Scientist: The target is a bacterial PIN domain-containing protein.
Target sequence: MKILLDTHMLLWALTDDPKLPQKAREIIEQDENDIYYSMISLWEIELKHLLHPLQMMVNAEVVRRYCEEAGLRQLPIHEKHIFTLHTLVRPDHVKPHKDPFDRLLICQAKCENMLFLTHDGLLVDYNEPCVCVV
Starting nanobody, numbered straight along the chain: QVQLVESGGGLVQAGGSLRLSCAASGFDILFRSIHWYRQAPGKEREWVAAISGLGDSTHYADSVKGRFTISRDNAKNTVYLQMNSLKPEDTAVYYCNVQLLRRFRGGRDYWGQGTQVTVSS

The two are predicted to dock like this:
């Protein structure tokens, strides 16, 4: 199965952070799963590094190198991912969803038939089958 | 190639303090979670604390929360465990450990040789 990690899950998996949920560890460690990270996550990491370098002490190029060493597959951005944004809807009464990066990541997973692994419970409100909250 | 070396252990009286060091080589501590474990004679190895890579989060066992502080010095590639208000039950060999998911590390954990902490009553 193809698994796309959200940005926090990517960082937690690369470092084996205690915050990585047990369910996520099990999914990532299954040999039949192909684990992907997105160029969108690299963009988010670079912005966080530029804005808050004491909190994100490495840049996106360094994270990309660690992804390659770990054998993760990179998911590039295609225009169909961007065009799919207009299909994402949330019910009017739910909490606003914060993050443009997460919205594009959901669209990538949707287009590429991937499971999108996230810890953000707000993402269930998109009602997208690809969203797996752990 | 990956190596962890603990230091800073010793004999201290109850209520005292020690600072343990874990010097890492062969990898950058920014990209790894570093853990402290301890093992008292005749007991199983017990998790004590962790500091996450790429983030600032720290994690502690309930038995040490409020007394122990984990930190790091990235320039020295070293993690520290500041142990305050020490009790005789803190007596153990303290080990640092770097963990990666099994799939990423090729199936190997890395451990230091340990440093002895003895707290006298």
């Amino acid at each position: 199965m193809k698994i796309l990690l959200d940005t926090h899950m990517l960082l937690w998996a690369l470092t084996d952070d205690p915050k990585l949920p047990q369910k996520a560890r099990e999914i990532i460690e299954q040999d039949e799963n192909d684990i992907y990270y997105s160029m969108i996550s690299l963009w988010e990491i670079e912005l966080k590094h530029l804005l808050h370098p004491l909190q994100m002490m490495v840049n996106a190029e360094v994270v990309r190198r660690y992804c390659e060493e770990a054998g993760l597959r990179q998911l590039p951005i295609h225009e169909k991912h961007i065009f799919t944004l207009h299909t994402l809807v949330r019910p009017d009464h739910v909490k606003p969803h914060k993050d443009p990066f997460d919205r594009l990541l959901i669209c990538q997973a949707k287009c590429e038939n991937m499971l999108f692994l996230t810890h953000d419970g707000l993402l269930v409100d998109y009602n997208e089958p690809c969203v797996c909250v752990v | 190639q990956v190596q962890l070396v603990e230091s800073g252990g010793g004999l201290v009286q109850a209520g005292g303090s020690l600072r343990l060091s874990c010097a890492a080589s062969g990898f950058d501590i920014l990209f790894r979670s570093i853990h402290w474990y301890r093992q008292a004679p005749g007991k199983e190895r017990e998790w004590v604390a962790a500091i996450s890579g790429l983030g600032d989060s720290t994690h502690y066992a309930d038995s040490v929360k409020g007394r122990f502080t984990i930190s790091r010095d990235n320039a020295k590639n070293t993690v520290y465990l500041q142990m305050n208000s020490l009790k005789p039950e803190d007596t153990a060999v303290y080990y640092c450990n770097v963990q990666l998911l099994r799939r990423f590390r090729g199936g190997r954990d890395y451990w230091g040789q340990g440093t002895q902490v003895t707290v006298s009553s």
Every structure here is computed, and every shift in binding is a model's prediction, not a measurement. If you have time, could you check whether S33→Q with L101→Y gives the target a stronger partner than the starting sequence?

Colleague: No, a far weaker one is predicted, and the parent sequence stays. In the parent sequence, S33 in CDR1 pairs backbone to backbone with the target's T15, and its side chain hydrogen-bonds to the backbones of T15 and D16. L101 in CDR3 packs against the target's A13, D16, L20, R25 and E29. The model can't place the new design reliably, so its contacts are unknown. Tyrosine is bulkier and more polar than leucine, which may suit that spot poorly.

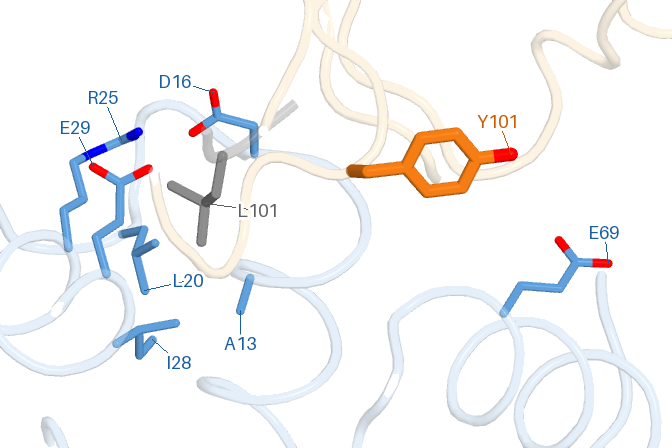
L101→Y laid onto the earlier design's pose, near the target's A13, L20, R25 and E29, with the old side chain gray, the new one orange and the target blue. These views use one predicted model apiece and draw its polar contacts as dashes; some don't hold up in repeat predictions, and the text doesn't count them.

Scientist: Which direction does binding move with F31→K, S33→D and G53→A?

Colleague: Sharply downward, by prediction, so none of the three is kept. F31, in CDR1, lies against the target's V58, V62 and Y66. S33 holds T15 and D16 as before, and G53 in CDR2 only grazes T15 and D17. Again there is no trustworthy placement. A likely problem is lysine's charge, set among greasy target side chains, though the three swaps can't be separated.

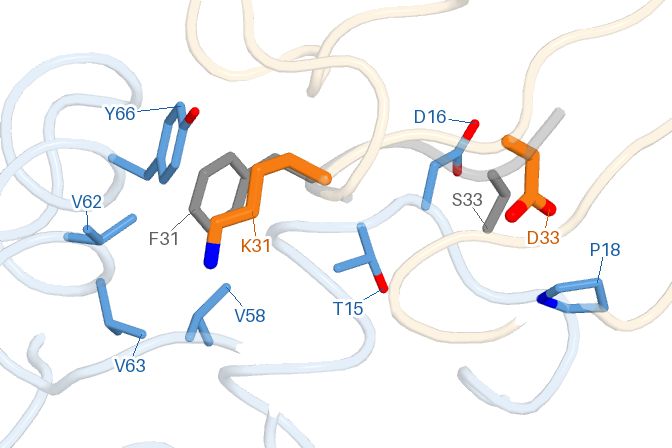
F31→K and S33→D, with the target's T15, D16, V58, V62 and Y66.

Scientist: Assess whether the design with H59→E and L101→R is likely to gain or lose affinity for the target.

Colleague: Likely to lose a great deal of affinity, so the parent sequence is unchanged. H59 in CDR2 packs on the target's P18 and K19, where a glutamate might even have suited the lysine. L101 is the greasy CDR3 contact with A13 and L20, among others. The predicted pose is too uncertain to read. Arginine's charge may fit badly where leucine was packing.

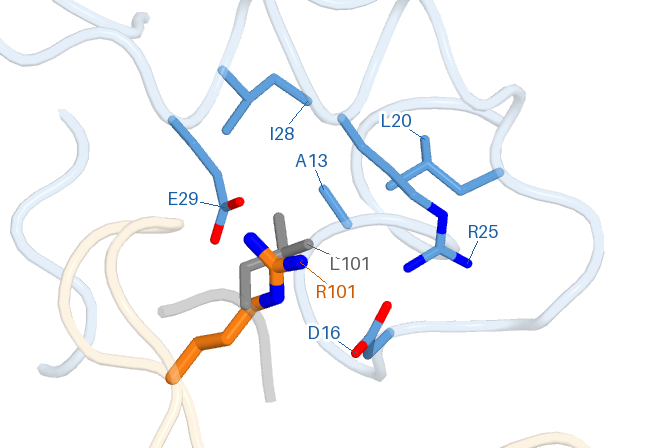
L101→R laid onto the earlier design's pose, near the target's A13, D16, L20, R25 and E29.

Scientist: Is the design with F31→Y, S57→Q and R102→I a poorer binder than the parent sequence?

Colleague: Yes, a much poorer one is predicted, and it is dropped. F31 packs on V58, V62 and Y66, while S57 in CDR2 lightly touches the target's D17 and K19. R102 in CDR3 hydrogen-bonds to E29 through its backbone, and its side chain bonds to E29's backbone. No dependable pose comes out. Isoleucine's side chain can't hydrogen-bond, so that link to E29 is probably lost, but which swap matters most is unknown.

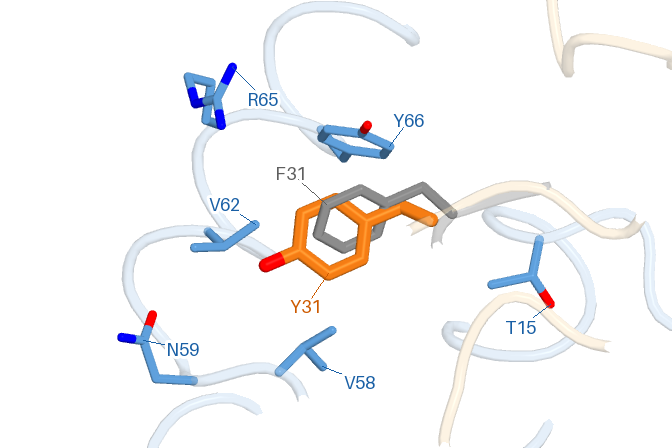
F31→Y, with the target's V58, V62, R65 and Y66.

Scientist: Sort S33→L with L101→V into one of three bins: stronger binder, weaker binder, or no change.

Colleague: Weaker binder, and by a wide margin in the model's ranking. The parent sequence carries on. S33's side chain bonds to the backbones of the target's T15 and D16, and L101 fills space beside A13, L20 and R25. The model offers no firm placement for the replacements. Leucine's side chain can't make serine's hydrogen bonds, which may be part of the trouble.

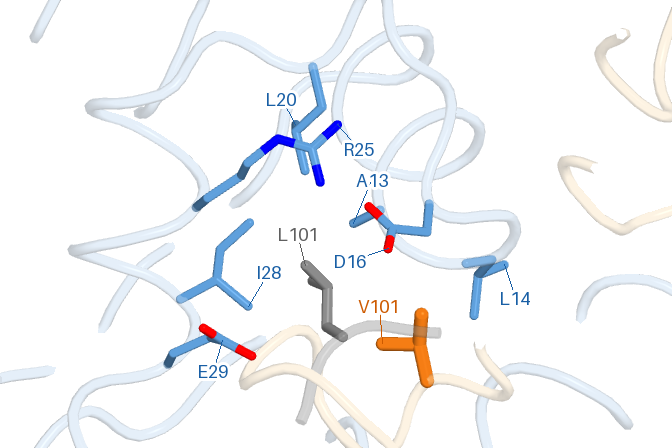
L101→V laid onto the earlier design's pose, near the target's A13, L14, L20, I28 and E29.

Scientist: Do D28→T and F104→R undermine what the parent sequence already does well against the target?

Colleague: No, they build on it: binding is predicted to be far stronger, and both swaps are carried forward. T28 in CDR1 touches the target's Y66 as lightly as D28 did. At position 104 in CDR3, phenylalanine packed on A13, I28, A70 and L72. The arginine instead hydrogen-bonds to D31's backbone and forms a salt bridge with D34. Its positive charge probably suits those acidic neighbors. Nearby, F31 now reaches L11, R32 bonds to L14's backbone, and H35 to D16's. L101 lets go of D16 but rests on A13, I28 and A70.

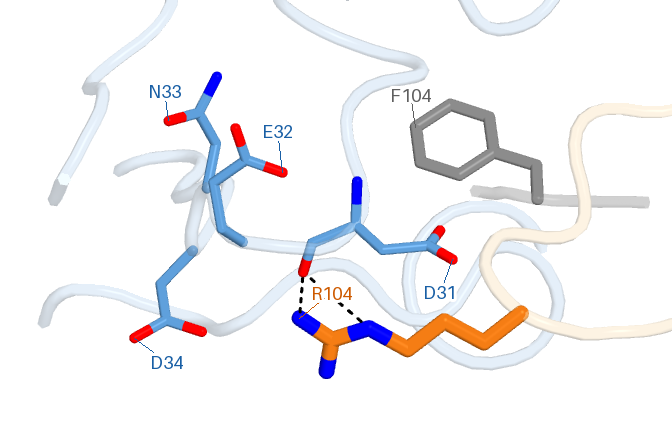
F104→R, with the old binder laid onto the new pose, near the target's D31, E32, N33 and D34.

Scientist: Do R32→Q, L101→F and R105→K together give the target a stronger partner than this new parent sequence?

Colleague: No, a weaker one is expected, so they are set aside. In CDR1, Q32 still packs on the target's Y66 but loses R32's hydrogen bond to L14's backbone. In CDR3, F101 keeps I28 and A70 but not A13, and K105 loses a faint touch on E69. R104 also drops its bond to D31's backbone. Phenylalanine's rigid ring may fill leucine's spot less well, but the swaps came together.

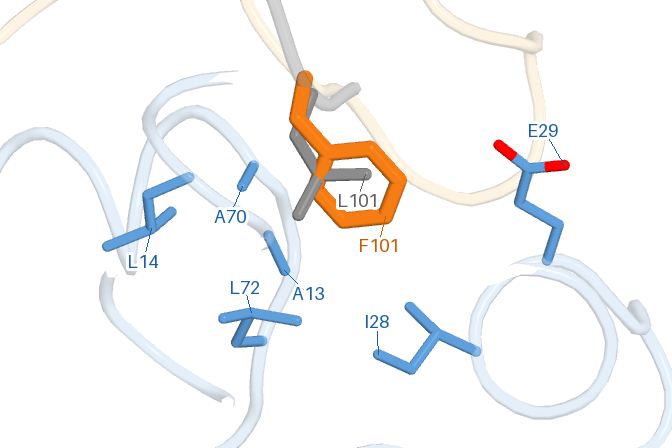
L101→F, with the target's A13, L14, I28, A70 and L72.

Scientist: Which direction does binding move with F31→D, R32→K and R103→Y?

Colleague: Steeply downward in the predictions, and the parent sequence holds. F31 now covers a broad patch of the target, including L11, L14, V58, V63 and Y66. R103 in CDR3 has its side chain bonded to the backbones of I28, Q30 and N33, and its own backbone paired with A70. The new design can't be placed with confidence. Aspartate's charge probably sits badly on F31's greasy patch, and losing R103 may hurt too.

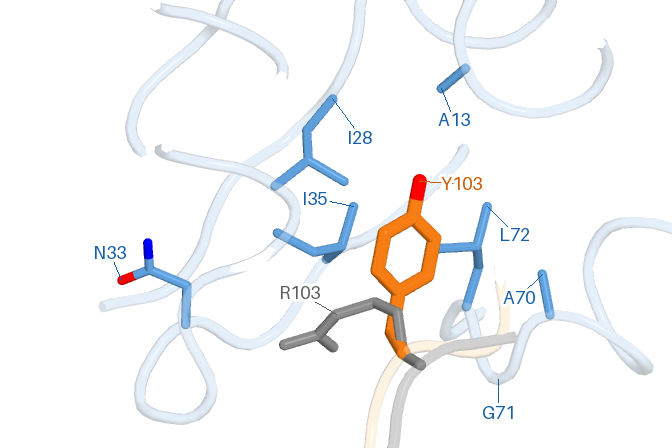
R103→Y, with the target's I28, N33, I35, A70 and G71.

Scientist: Is the design with H35→R and L54→S likely to gain or lose affinity?

Colleague: Likely to lose affinity, so neither swap is kept. R35 in CDR1 holds the target's D16 through a salt bridge and a bond to its backbone, but gives up H35's packing on P18. In CDR2, L54 packed on L11 and T15, whereas S54 makes only slight contact. R32 gains a salt bridge with E69, apparently without making up the difference. Serine is probably too small and polar to replace leucine's packing.

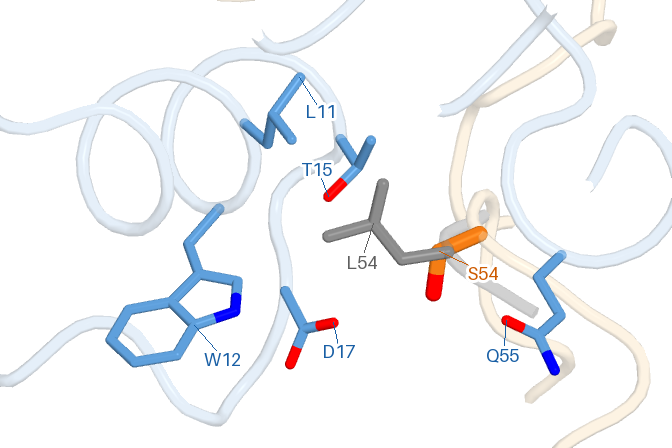
L54→S, with the target's L11, W12, T15, D17 and Q55.

Scientist: Is the design with L30→Y and L101→H a poorer binder than the parent sequence?

Colleague: Yes, a far poorer one by prediction, and it goes no further. Y30 in CDR1 keeps L30's packing on the target's M57 and V58. The larger change is at 101: leucine packed on A13, I28 and A70, while histidine packs only on E69. F31 also loses L14 and V63. Histidine is likely too polar for that greasy spot.

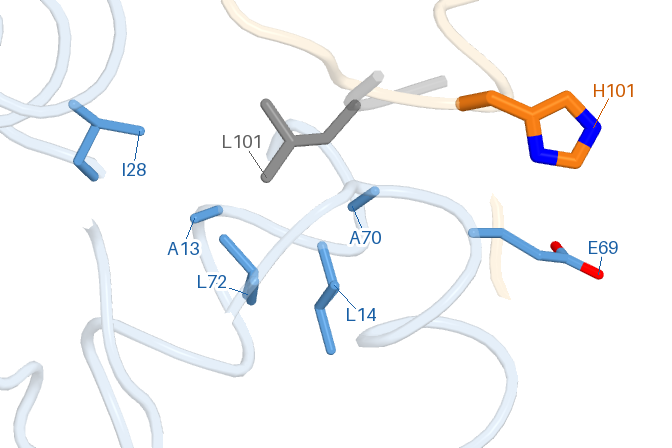
L101→H, with the target's A13, I28, E69, A70 and L72.

Scientist: Stronger, weaker or no change for S33→Q, L54→Y and H59→F?

Colleague: Weaker, according to the model, so the parent sequence stays. Q33 keeps the backbone pairing with the target's T15 and a side-chain bond to D16's backbone, but not the one to T15's. Y54 only brushes its surroundings where L54 packed on L11 and T15. F59 loses H59's hold on P18 and K19. Tyrosine may simply be too bulky for leucine's place, though no single swap can be blamed.

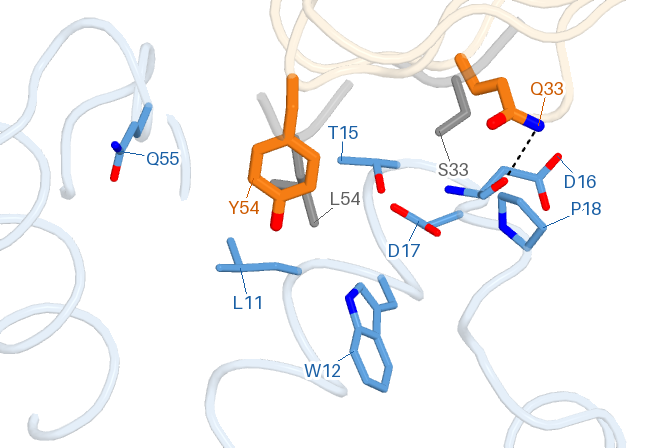
L54→Y and S33→Q, with the target's L11, T15, D16, D17 and Q55.

Scientist: Do S52→T, S57→E and Q99→Y undermine what the parent sequence does well?

Colleague: No, they improve on it: stronger binding is predicted, and all three are carried forward. In CDR2, T52 trades S52's hydrogen bond to the target's D17 for packing on P18, and E57 forms a salt bridge with K19 where S57 had no steady contact. In CDR3, Y99 still packs on D16 and adds a hydrogen bond to E29. H35 loses its contacts with D16 and P18, so the gain has a cost. The opposite charges of E57 and K19 plausibly help.

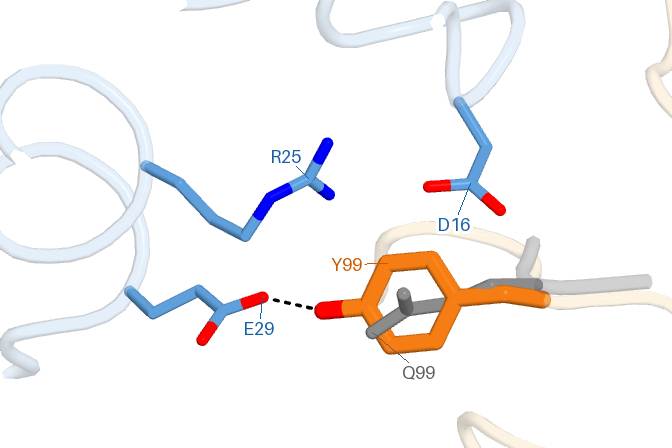
Q99→Y, with the target's D16, R25 and E29.

Scientist: Do R32→H and D56→G give the target a stronger partner than that?

Colleague: Yes, a stronger partner is predicted, and both swaps join the parent sequence. H32 still packs on the target's Y66 but loses R32's bond to L14's backbone and its salt bridge with E69. Position 56 in CDR2 has no steady contact before or after. H35 recovers its hydrogen bonds to D16 and its packing on P18, which may matter, but L30 and F31 each lose some packing. The contacts don't fully explain the improvement.

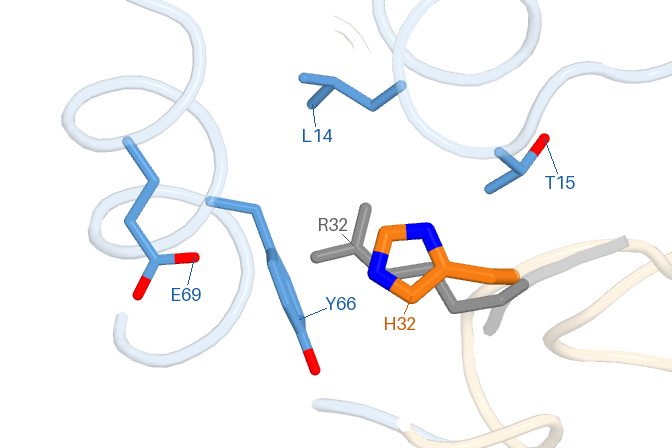
R32→H, with the target's L14, T15, Y66 and E69.

Scientist: Which way does binding go with I34→M and G53→A?

Colleague: Downward, the model suggests, so both are dropped. Position 34 in CDR1 touches nothing on the target either way, while A53 newly packs on T15. F31 and S33 pick up contacts as well. Against that, H35 loses its bond to D16's backbone, and both H35 and A50 come off P18. Those losses may outweigh the gains, but the contacts don't settle it.

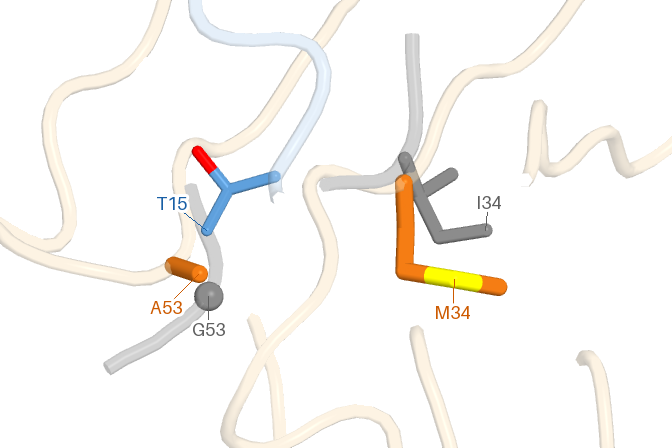
G53→A and I34→M, with the target's T15.

Scientist: Is the design with F31→M and S33→T likely to gain or lose affinity?

Colleague: Likely to lose it, so the parent sequence remains. M31 still packs on the target's L14, V58 and Y66 but leaves T15. T33 keeps serine's bonds and adds one to D16's backbone. H35 and A50 again come away from P18. Methionine lacks phenylalanine's aromatic ring, which may make it a poorer match for Y66.

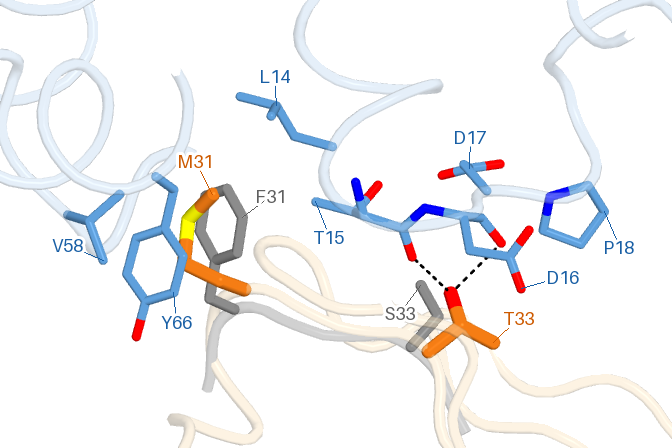
F31→M and S33→T, with the target's L14, T15, D16, V58 and Y66.

Scientist: Are G53→A and G55→E together a poorer binder than the parent sequence?

Colleague: Yes, a poorer one is predicted, and neither is kept. A53 packs on the target's T15. In CDR2, G55 pairs backbone to backbone with the target's Q55, while E55 only packs against it. L54 also loses T15, and A50 loses P18. The missing backbone pairing is a plausible cause, though not an isolated one.

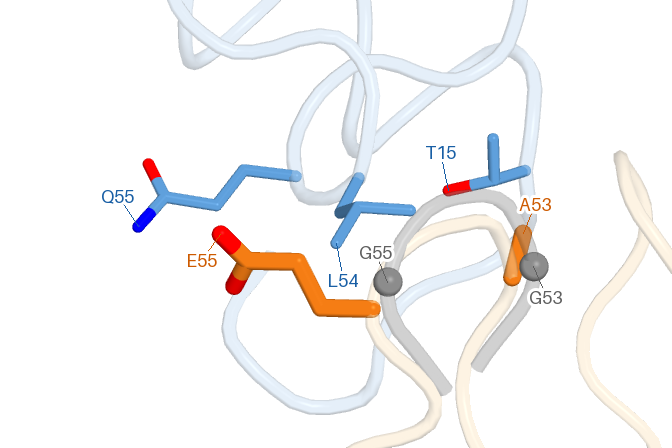
G55→E and G53→A, with the target's T15, L54 and Q55.

Scientist: And which bin for L54→R with G55→L?

Colleague: Weaker binder, by a large predicted margin, so it is discarded. R54 still packs on the target's T15 and M56 and gains L11, but loses V58 and sits close to K48. L55 packs on Q55 without the backbone pairing. H35 and A50 lose P18 too. Two positive charges near each other, R54 and K48, probably work against binding.

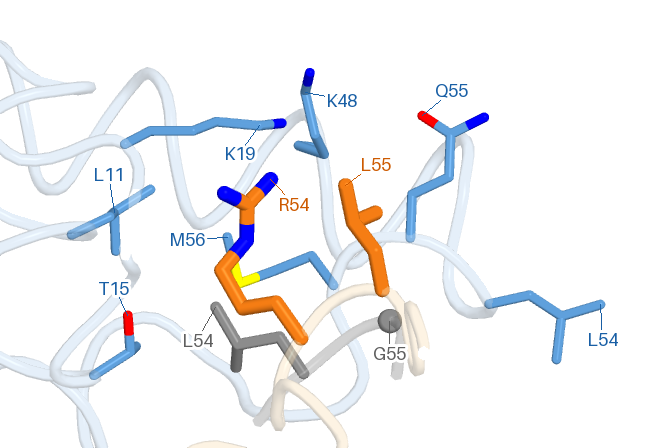
L54→R and G55→L, with the target's T15, K48, Q55 and M56.

Scientist: So which design finishes on top?

Colleague: The one carrying D28→T, R32→H, S52→T, D56→G, S57→E, Q99→Y and F104→R. It is predicted to bind far more strongly than the start.
Final sequence: QVQLVESGGGLVQAGGSLRLSCAASGFTILFHSIHWYRQAPGKEREWVAAITGLGGETHYADSVKGRFTISRDNAKNTVYLQMNSLKPEDTAVYYCNVYLLRRRRGGRDYWGQGTQVTVSS

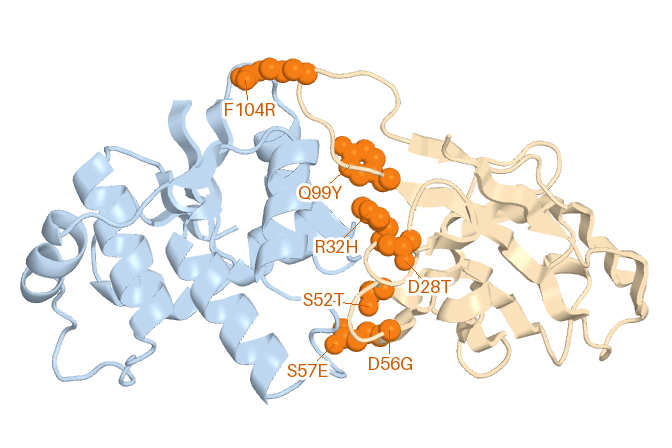
The whole final complex, target pale blue and binder pale orange, with the side chains that differ from the start as orange spheres.

Scientist: What does this target want from a binder?

Colleague: The predictions favor a greasy core with polar anchors around it. Keep leucine at 101, against the target's A13, I28 and A70: tyrosine, arginine, valine, phenylalanine and histidine all came in weaker designs. Keep phenylalanine at 31, facing V58 and Y66, and avoid charge there. Keep leucine at 54, since serine, tyrosine and arginine all fared worse in company.

Small S33 suits the T15 edge, R103 holds the backbones of I28, Q30 and N33, and H35 grips D16 and P18. Glycine at 55 preserves the pairing with the target's Q55.

Charge seems to help at the rim: E57 opposite K19, with Y99 reaching E29. R104 is less clear, because in the final pose it no longer holds D31 and lies near the target's R73. Nearly all of these swaps were tried in groups, so each lesson is a leaning, not a proof.